# Substitutions in a minibinder against an Amycolatopsis AMED_5909 family protein

Target, an AMED_5909 family protein from Amycolatopsis (possibly one domain of it): MVVKSYREAATLADAREAVFVLRPERDAALSVWVEFHRANAAMYERVAELDERHHWEALYWVGYEMRQVEKLTQKPEWKSGYGDAR

Starting minibinder: MEEIIEIIEKIIKLEEKQKINEKILDIGFKEFRKLKKEEEKNPSPEIKKKIKEILKAINKIADIMNENQEKIDELMQELFEKLEELEEKLKQ

Structure prediction before any mutation:
């Protein structure tokens, strides 16, 4: 099965599959998880304009992914700069 | 051997739960889309409350699905480790 990259996803279904396939390993660094969720949000934002029938669904996932970023960036490890903080 | 079978059974059960949760999520999104269309035509406090409630349910299912995926990832790693242990014992 060939899975489209974040850039190639044009439908909500493509986007959901890409997120599933590109999910980091459980023990990946905190910065890897933060960037994963940020990339997912950016992809869903683009897909919301490409997949008109699923516009509101895609926007929901933008919000969901950004909430995961918020959860992760509130961790002490992130705030102390232990991970790859901005 | 018995540990390996137990790990596989746990993974299968979690994957079955994920399939059910995907169907529940799809039902939630269908209701969400319906409510958003109604809000566009006739905004009201009642429709906004219903939208908030369905989003809360969708978010709860999404969180459960994410937690289950984390468990599946852990079990897959454990399975790999046990298979390597078995392979080493068979060489002896």
């Amino acid at each position: 099965m060939v899975v489209k990259s974040y850039r190639e996803a044009a439908t909500l279904a493509d986007a959901r599959e890409a997120v599933f396939v590109l999910r980091p390993e459980r023990d990946a660094a905190l910065s890897v998880w933060v960037e994963f969720h940020r990339a997912n949000a950016a992809m869903y934002e683009r897909v919301a304009e490409l997949d008109e029938r699923h516009h509101w669904e895609a926007l929901y996932w933008v919000g969901y992914e950004m909430r995961q970023v918020e959860k992760l960036t509130q961790k002490p490890e992130w705030k102390s700069g232990y991970g790859d903080a901005r | 051997m018995e540990e390996i079978i137990e790990i596989i059974e746990k993974i299968i059960k979690l994957e079955e739960k994920q399939k059910i949760n995907e169907k529940i999520l799809d039902i939630g999104f269908k209701e969400f889309r319906k409510l958003k269309k109604e809000e566009e035509k006739n905004p009201s406090p009642e429709i906004k409350k219903k939208i908030k409630e369905i989003l809360k349910a969708i978010n709860k299912i999404a969180d459960i699905m994410n937690e289950n995926q984390e468990k599946i990832d852990e079990l897959m790693q454990e399975l790999f480790e046990k298979l390597e242990e078995l392979e080493e014992k068979l060489k002896q």

All structures and outcomes here are computed, not measured: each effect on binding is inferred from a modelled complex and how its interface scores.

## Trial 1: p.Lys36Leu

Lys36, in the binder's first helix, lies against target Trp56. What happens when leucine takes its place?

Prediction: The variant is inferior by the score, and the starting design remains the incumbent (the best so far). The complex cannot be modelled with confidence, so the cause is unclear. Simply offering the tryptophan a more hydrophobic neighbor does not appear to help.

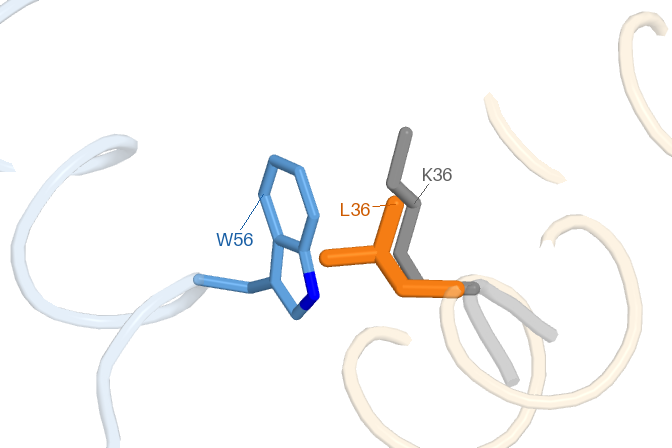
The p.Lys36Leu variant laid onto the earlier pose, with the old side chain in gray, the new one in orange and target Trp56 in blue. Here and below, any dashes link polar atoms that lie close in one sampled model; the text counts only contacts that most of the models share.

## Trial 2: p.Phe32Met/p.Ala62Gly

Binder Phe32 rests on target Trp56. In the second helix, binder Ala62 touches target Trp61 and Tyr64, and its backbone hydrogen-bonds to the latter. How do methionine and glycine fare in their places?

Prediction: The predicted effect is negative, and no reliable pose emerges. Glycine removes a methyl group and tends to loosen helices, while methionine is more flexible than phenylalanine. Either could be responsible.

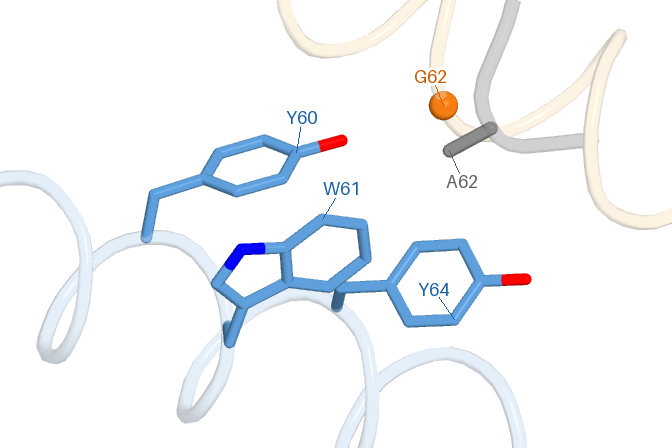
The p.Ala62Gly site with target Tyr60, Trp61 and Tyr64.

## Trial 3: p.Glu70Thr

Glu70, in the binder's second helix, only grazes target Arg23 and Arg26. Does a threonine here make a difference?

Prediction: This design is inferior by the score, and its placement is uncertain. Such faint contacts explain little, though losing a negative charge near two arginines may matter, as may threonine's poorer fit in helices.

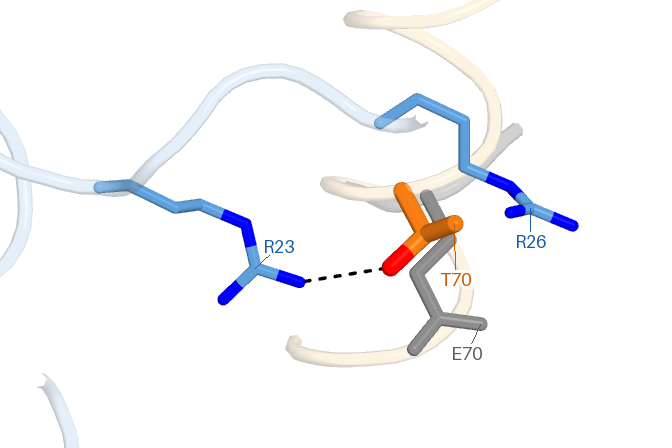
The p.Glu70Thr site with target Arg23 and Arg26.

## Trial 4: p.Gln69Trp

Binder Gln69 leans on Arg23, in a target loop. What does tryptophan do at this position?

Prediction: The substitution has a negative predicted effect, leaving no trustworthy pose. Tryptophan can stack against arginine, but its large, rigid ring may be hard to accommodate here.

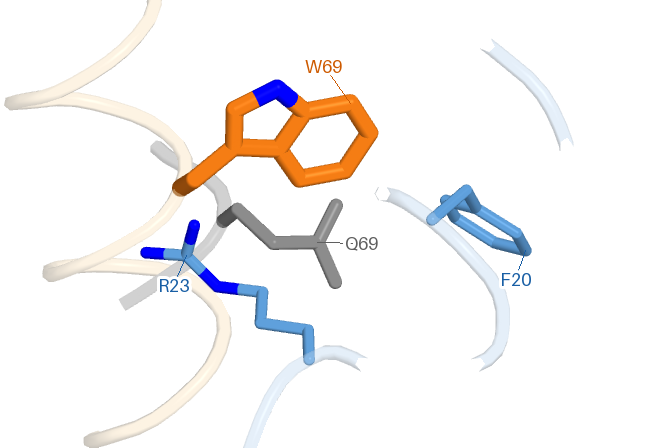
The p.Gln69Trp site with target Phe20 and Arg23.

## Trial 5: p.Ala62Phe

Binder Ala62 sits against the rings of target Trp61 and Tyr64. What if it becomes aromatic too?

Prediction: Phenylalanine is inferior by the score, and the binding arrangement is unresolved. Alanine already brings the backbone within hydrogen-bonding distance of target Tyr64, so there is probably little room for a ring.

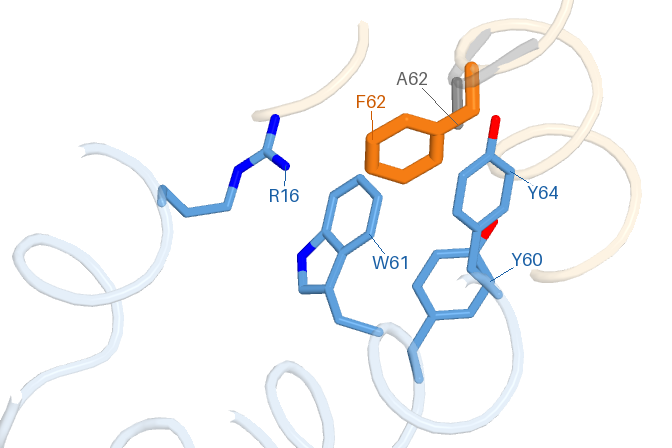
The p.Ala62Phe variant laid onto the earlier pose, with target Arg16, Tyr60, Trp61 and Tyr64.

## Trial 6: p.Asn42Gly/p.Asp63Glu

Asn42 lies in a binder loop and has no lasting contact with the target, while binder Asp63 hydrogen-bonds to target Tyr64. What follows from a glycine in the loop and a longer acid at 63?

Prediction: The predicted effect is strongly negative, with no dependable model of the complex. Glutamate's extra carbon may misplace the hydrogen-bonding group, but the loop substitution could also contribute.

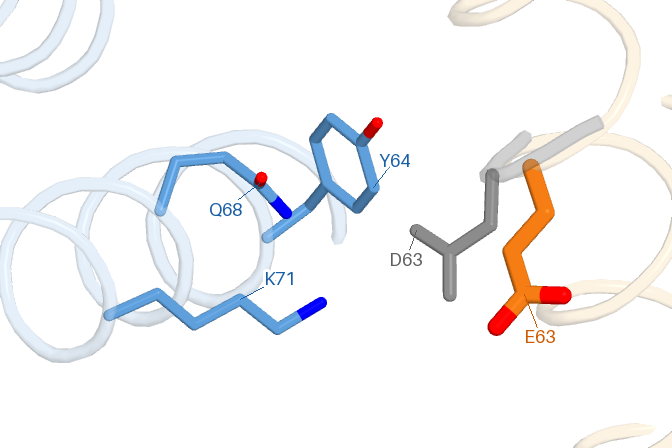
The p.Asp63Glu site with target Tyr64, Gln68 and Lys71.

## Trial 7: p.Leu55Phe/p.Asp63Tyr

Binder Leu55 nestles against target Tyr60, and binder Asp63 has its hydrogen bond to target Tyr64. How do two aromatic replacements compare?

Prediction: The pair is inferior by the score and cannot be placed reliably. Added bulk could crowd the target tyrosines, or the loss of aspartate's hydrogen bond could be the cost. The two possibilities cannot be separated.

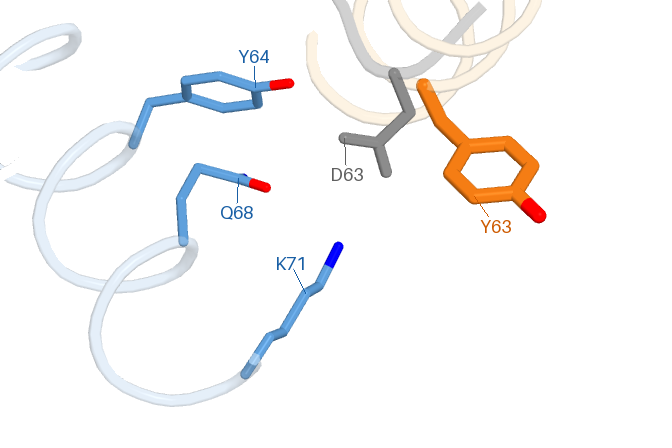
The p.Asp63Tyr site, with the variant laid onto the earlier pose beside target Tyr64, Gln68 and Lys71.

## Trial 8: p.Lys36Leu/p.Asp73Glu

Binder Lys36 contacts target Trp56, and binder Asp73 forms a salt bridge with target Arg23. What happens when leucine at 36 is combined with glutamate at 73?

Prediction: A large negative effect is predicted, and the pose is uncertain. The setback exceeds that of p.Lys36Leu alone, suggesting that glutamate adds a penalty. The salt bridge may depend on side-chain length as well as charge.

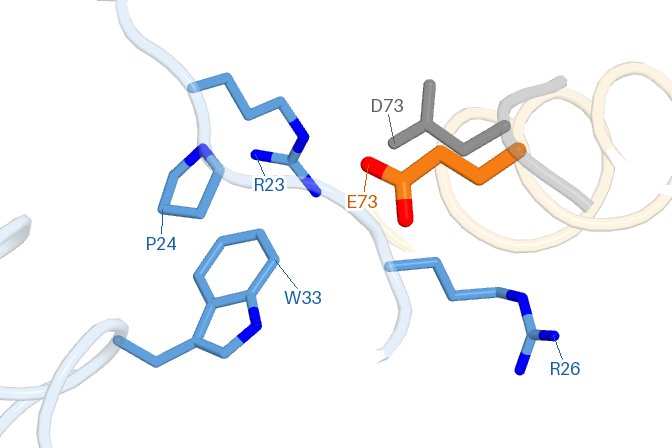
The p.Asp73Glu site, with the variant laid onto the earlier pose beside target Arg23, Pro24, Arg26 and Trp33.

## Trial 9: p.Lys36Arg/p.Asn59Arg

Binder Lys36 borders target Trp56, while Asn59, in the binder's second helix, hydrogen-bonds to target Tyr60 and Arg67. How does arginine fare at both positions?

Prediction: The variant is inferior by the score and yields no convincing pose. Arginine at 59 would put a positive charge beside target Arg67, so repulsion is plausible, although the substitution at 36 may share the blame.

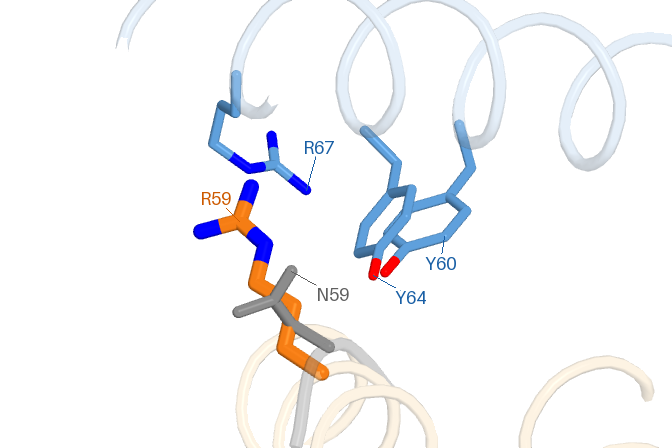
The p.Asn59Arg site, with the variant laid onto the earlier pose beside target Tyr60, Tyr64 and Arg67.

## Trial 10: p.Asn59Asp

Binder Asn59 offers a neutral amide to target Tyr60 and Arg67. What does an acid of nearly the same shape do?

Prediction: The predicted effect is strongly positive, and this design becomes the incumbent. Binder Asp59 keeps the hydrogen bond to target Tyr60 and now forms a salt bridge with target Arg67. The gain probably comes from adding a complementary charge without disturbing the fit.

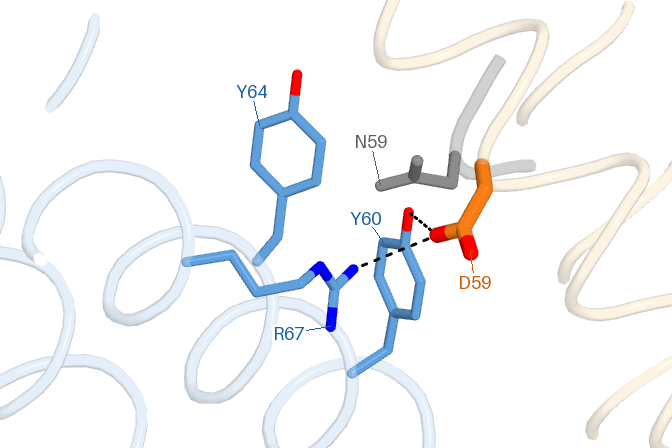
The p.Asn59Asp site with target Tyr60, Tyr64 and Arg67.

## Trial 11: p.Glu22Arg/p.Arg33Ser

In the first helix of the incumbent, which now carries Asp59, Glu22 just brushes target Arg16 and Arg33 makes a salt bridge with target Glu57. What results from putting arginine at 22 and serine at 33?

Prediction: The design is superior by the score, and both substitutions are carried forward. Binder Arg22 takes over the salt bridge to target Glu57 and lies against target Arg16, while binder Ser33 only skims target Trp56. Binder Ala62 also gains contact with target Tyr60.

Two like-charge pairs appear: binder Arg22 near target Arg16, and binder Asp26 near target Glu57. The relocated bridge and extra packing may outweigh them, but neither substitution can be credited alone.

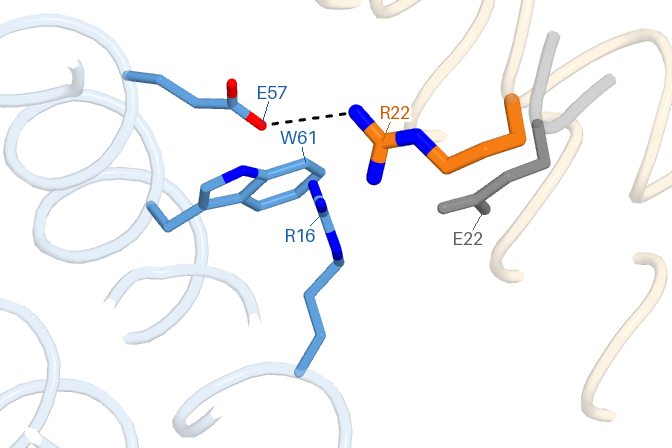
The p.Glu22Arg site with target Arg16, Glu57 and Trp61.

## Trial 12: p.Leu25Gln

Leu25, in the incumbent's first helix, presses on target Trp61. How does a polar glutamine compare?

Prediction: The predicted effect is negative. Binder Gln25 still reaches target Trp61, but the bridge from binder Arg22 to target Glu57 disappears, as does the contact between binder Ala62 and target Tyr60. A hydrophobic side chain here may help seat the surrounding interface.

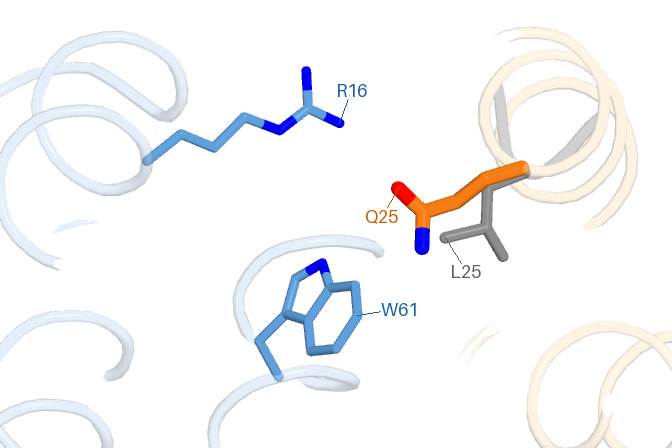
The p.Leu25Gln site with target Arg16 and Trp61.

## Trial 13: p.Phe29Asn

Binder Phe29 spans target Glu57, Tyr60 and Trp61. What happens when it becomes asparagine?

Prediction: The variant is far inferior by the score. Binder Asn29 makes no persistent contact with the target, and the binder adopts another pose. The phenyl ring likely anchors the complex by covering an aromatic surface that a small amide cannot.

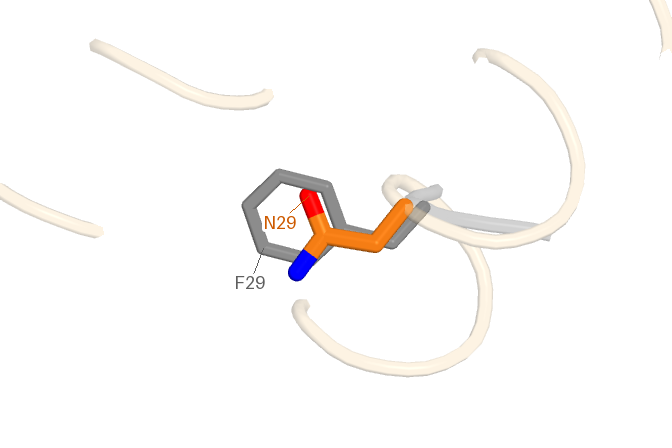
The p.Phe29Asn site, with the old binder laid onto the new pose and no target residue near enough to draw.

## Trial 14: p.Ser33Met/p.Gln69Trp

Binder Ser33 scarcely reaches target Trp56, and binder Gln69 rests on target Arg23. How does the incumbent respond to larger side chains at both?

Prediction: The predicted effect is strongly negative. New contacts do form: binder Met33 meets target Trp56, and binder Trp69 lies on target Arg16 and Phe20 instead of Arg23. Binder Asp59 adds packing with target Tyr60, and binder Asn66 hydrogen-bonds to target Tyr64.

However, binder Leu25 and Phe29 both lose target Trp61, and binder Ala62 loses its backbone hydrogen bond. Contacts at the edges seem to come at the center's expense. Tryptophan is a suspect, given trial 4, but methionine's share is unknown.

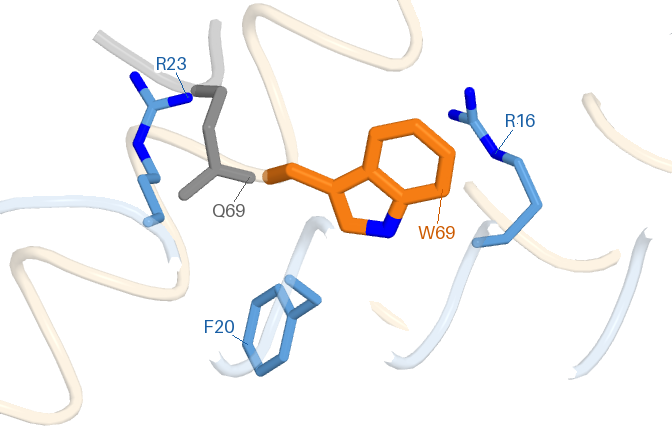
The p.Gln69Trp site with target Arg16, Phe20 and Arg23.

## Trial 15: p.Leu25Ile/p.Lys36Val

Binder Leu25 and Lys36 lie against target Trp61 and Trp56, respectively. What do two branched hydrophobic replacements do?

Prediction: The predicted effect is about neutral, and the incumbent stays. Binder Ile25 and Val36 each keep their tryptophan partner, suggesting that nonpolar contact suffices in this combination. The contacts do not explain why valine is tolerated here when leucine at 36 was unfavorable in the starting design.

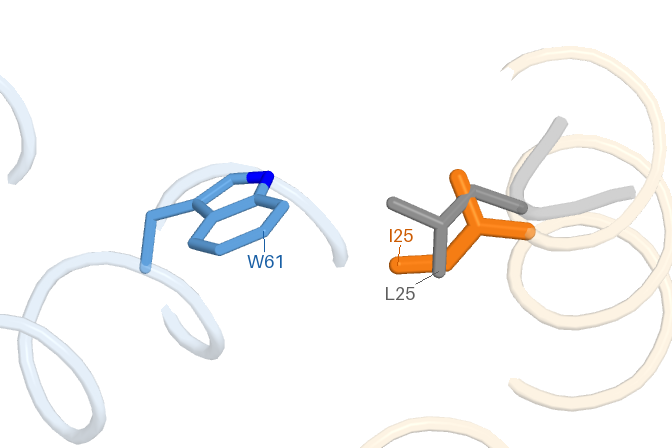
The p.Leu25Ile site with target Trp61.

## Trial 16: p.Phe32Leu

The ring of binder Phe32 sits on target Trp56. How does the smaller, nonaromatic leucine compare?

Prediction: The two designs are roughly level by the score, so phenylalanine is retained. Binder Leu32 still touches target Trp56, implying that this site can use a hydrophobic side chain without a ring.

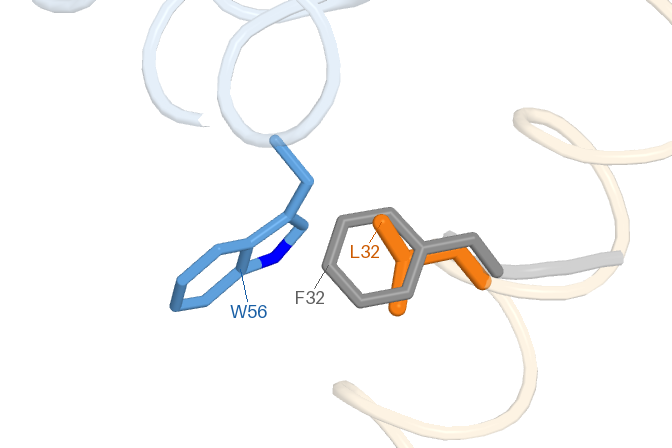
The p.Phe32Leu site with target Trp56.

## Trial 17: p.Ala62Tyr/p.Gln77Pro

Binder Ala62 touches target Tyr60, Trp61 and Tyr64, with a backbone hydrogen bond to the last. Further along the second helix, binder Gln77 hydrogen-bonds to target Arg26. What do tyrosine and proline do in their places?

Prediction: This pair is far inferior by the score. Binder Tyr62 keeps target Trp61 and Tyr64 but loses Tyr60 and the backbone bond, while binder Pro77 has no stable target contact. Binder Arg22, Asp63 and Gln69 also lose their links to target Glu57, Tyr64 and Arg23, respectively. Tyrosine may wedge the surfaces apart and proline may distort the helix; their effects are not separable.

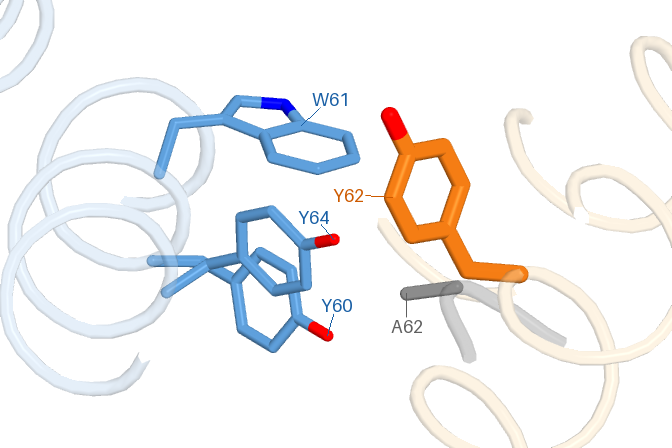
The p.Ala62Tyr site with target Tyr60, Trp61 and Tyr64.

## The resulting design

The best design overall comes from trial 11 and carries p.Glu22Arg/p.Arg33Ser/p.Asn59Asp. It is far superior to the start by the score, and its interface is predicted with confidence.

Final sequence: MEEIIEIIEKIIKLEEKQKINRKILDIGFKEFSKLKKEEEKNPSPEIKKKIKEILKAIDKIADIMNENQEKIDELMQELFEKLEELEEKLKQ

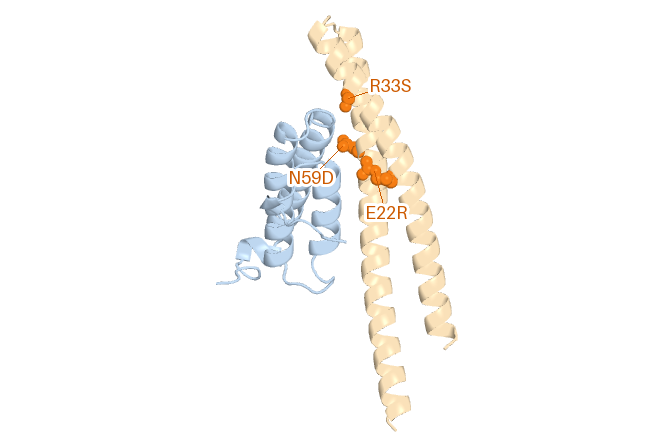
The whole final complex, with the target in pale blue, the binder in pale orange and the side chains that differ from the start as orange spheres.

## What this target wants from a binder

The predictions favor hydrophobic cover for the target's helical aromatic residues. Binder Phe29 appears to anchor the interface at target Tyr60 and Trp61, supported by a nonpolar residue at binder position 25 and by binder Leu55 and Ile58 on Tyr60. Binder position 62 favors alanine, probably because it allows a close approach. Target Trp56 seems more permissive, accepting phenylalanine or leucine at binder position 32, and lysine or, in one combination, valine at 36.

Around this center, the predictions favor well-placed polar partners. The clearest is binder Asp59, paired with target Arg67 and Tyr60. Binder Asp63 serves target Tyr64, and binder Arg22, introduced together with Ser33, serves target Glu57. Binder Gln69, Asp73, Glu74 and Gln77 engage the target's loop residues Arg23 and Arg26.

The predictions disfavor polar replacements at binder positions 25 and 29, large rings at 62 and 69, leucine at 36 and threonine at 70. On weaker evidence from paired substitutions, they also argue against a positive charge at 59, longer acids at 63 or 73, and glycine at 62 or proline at 77.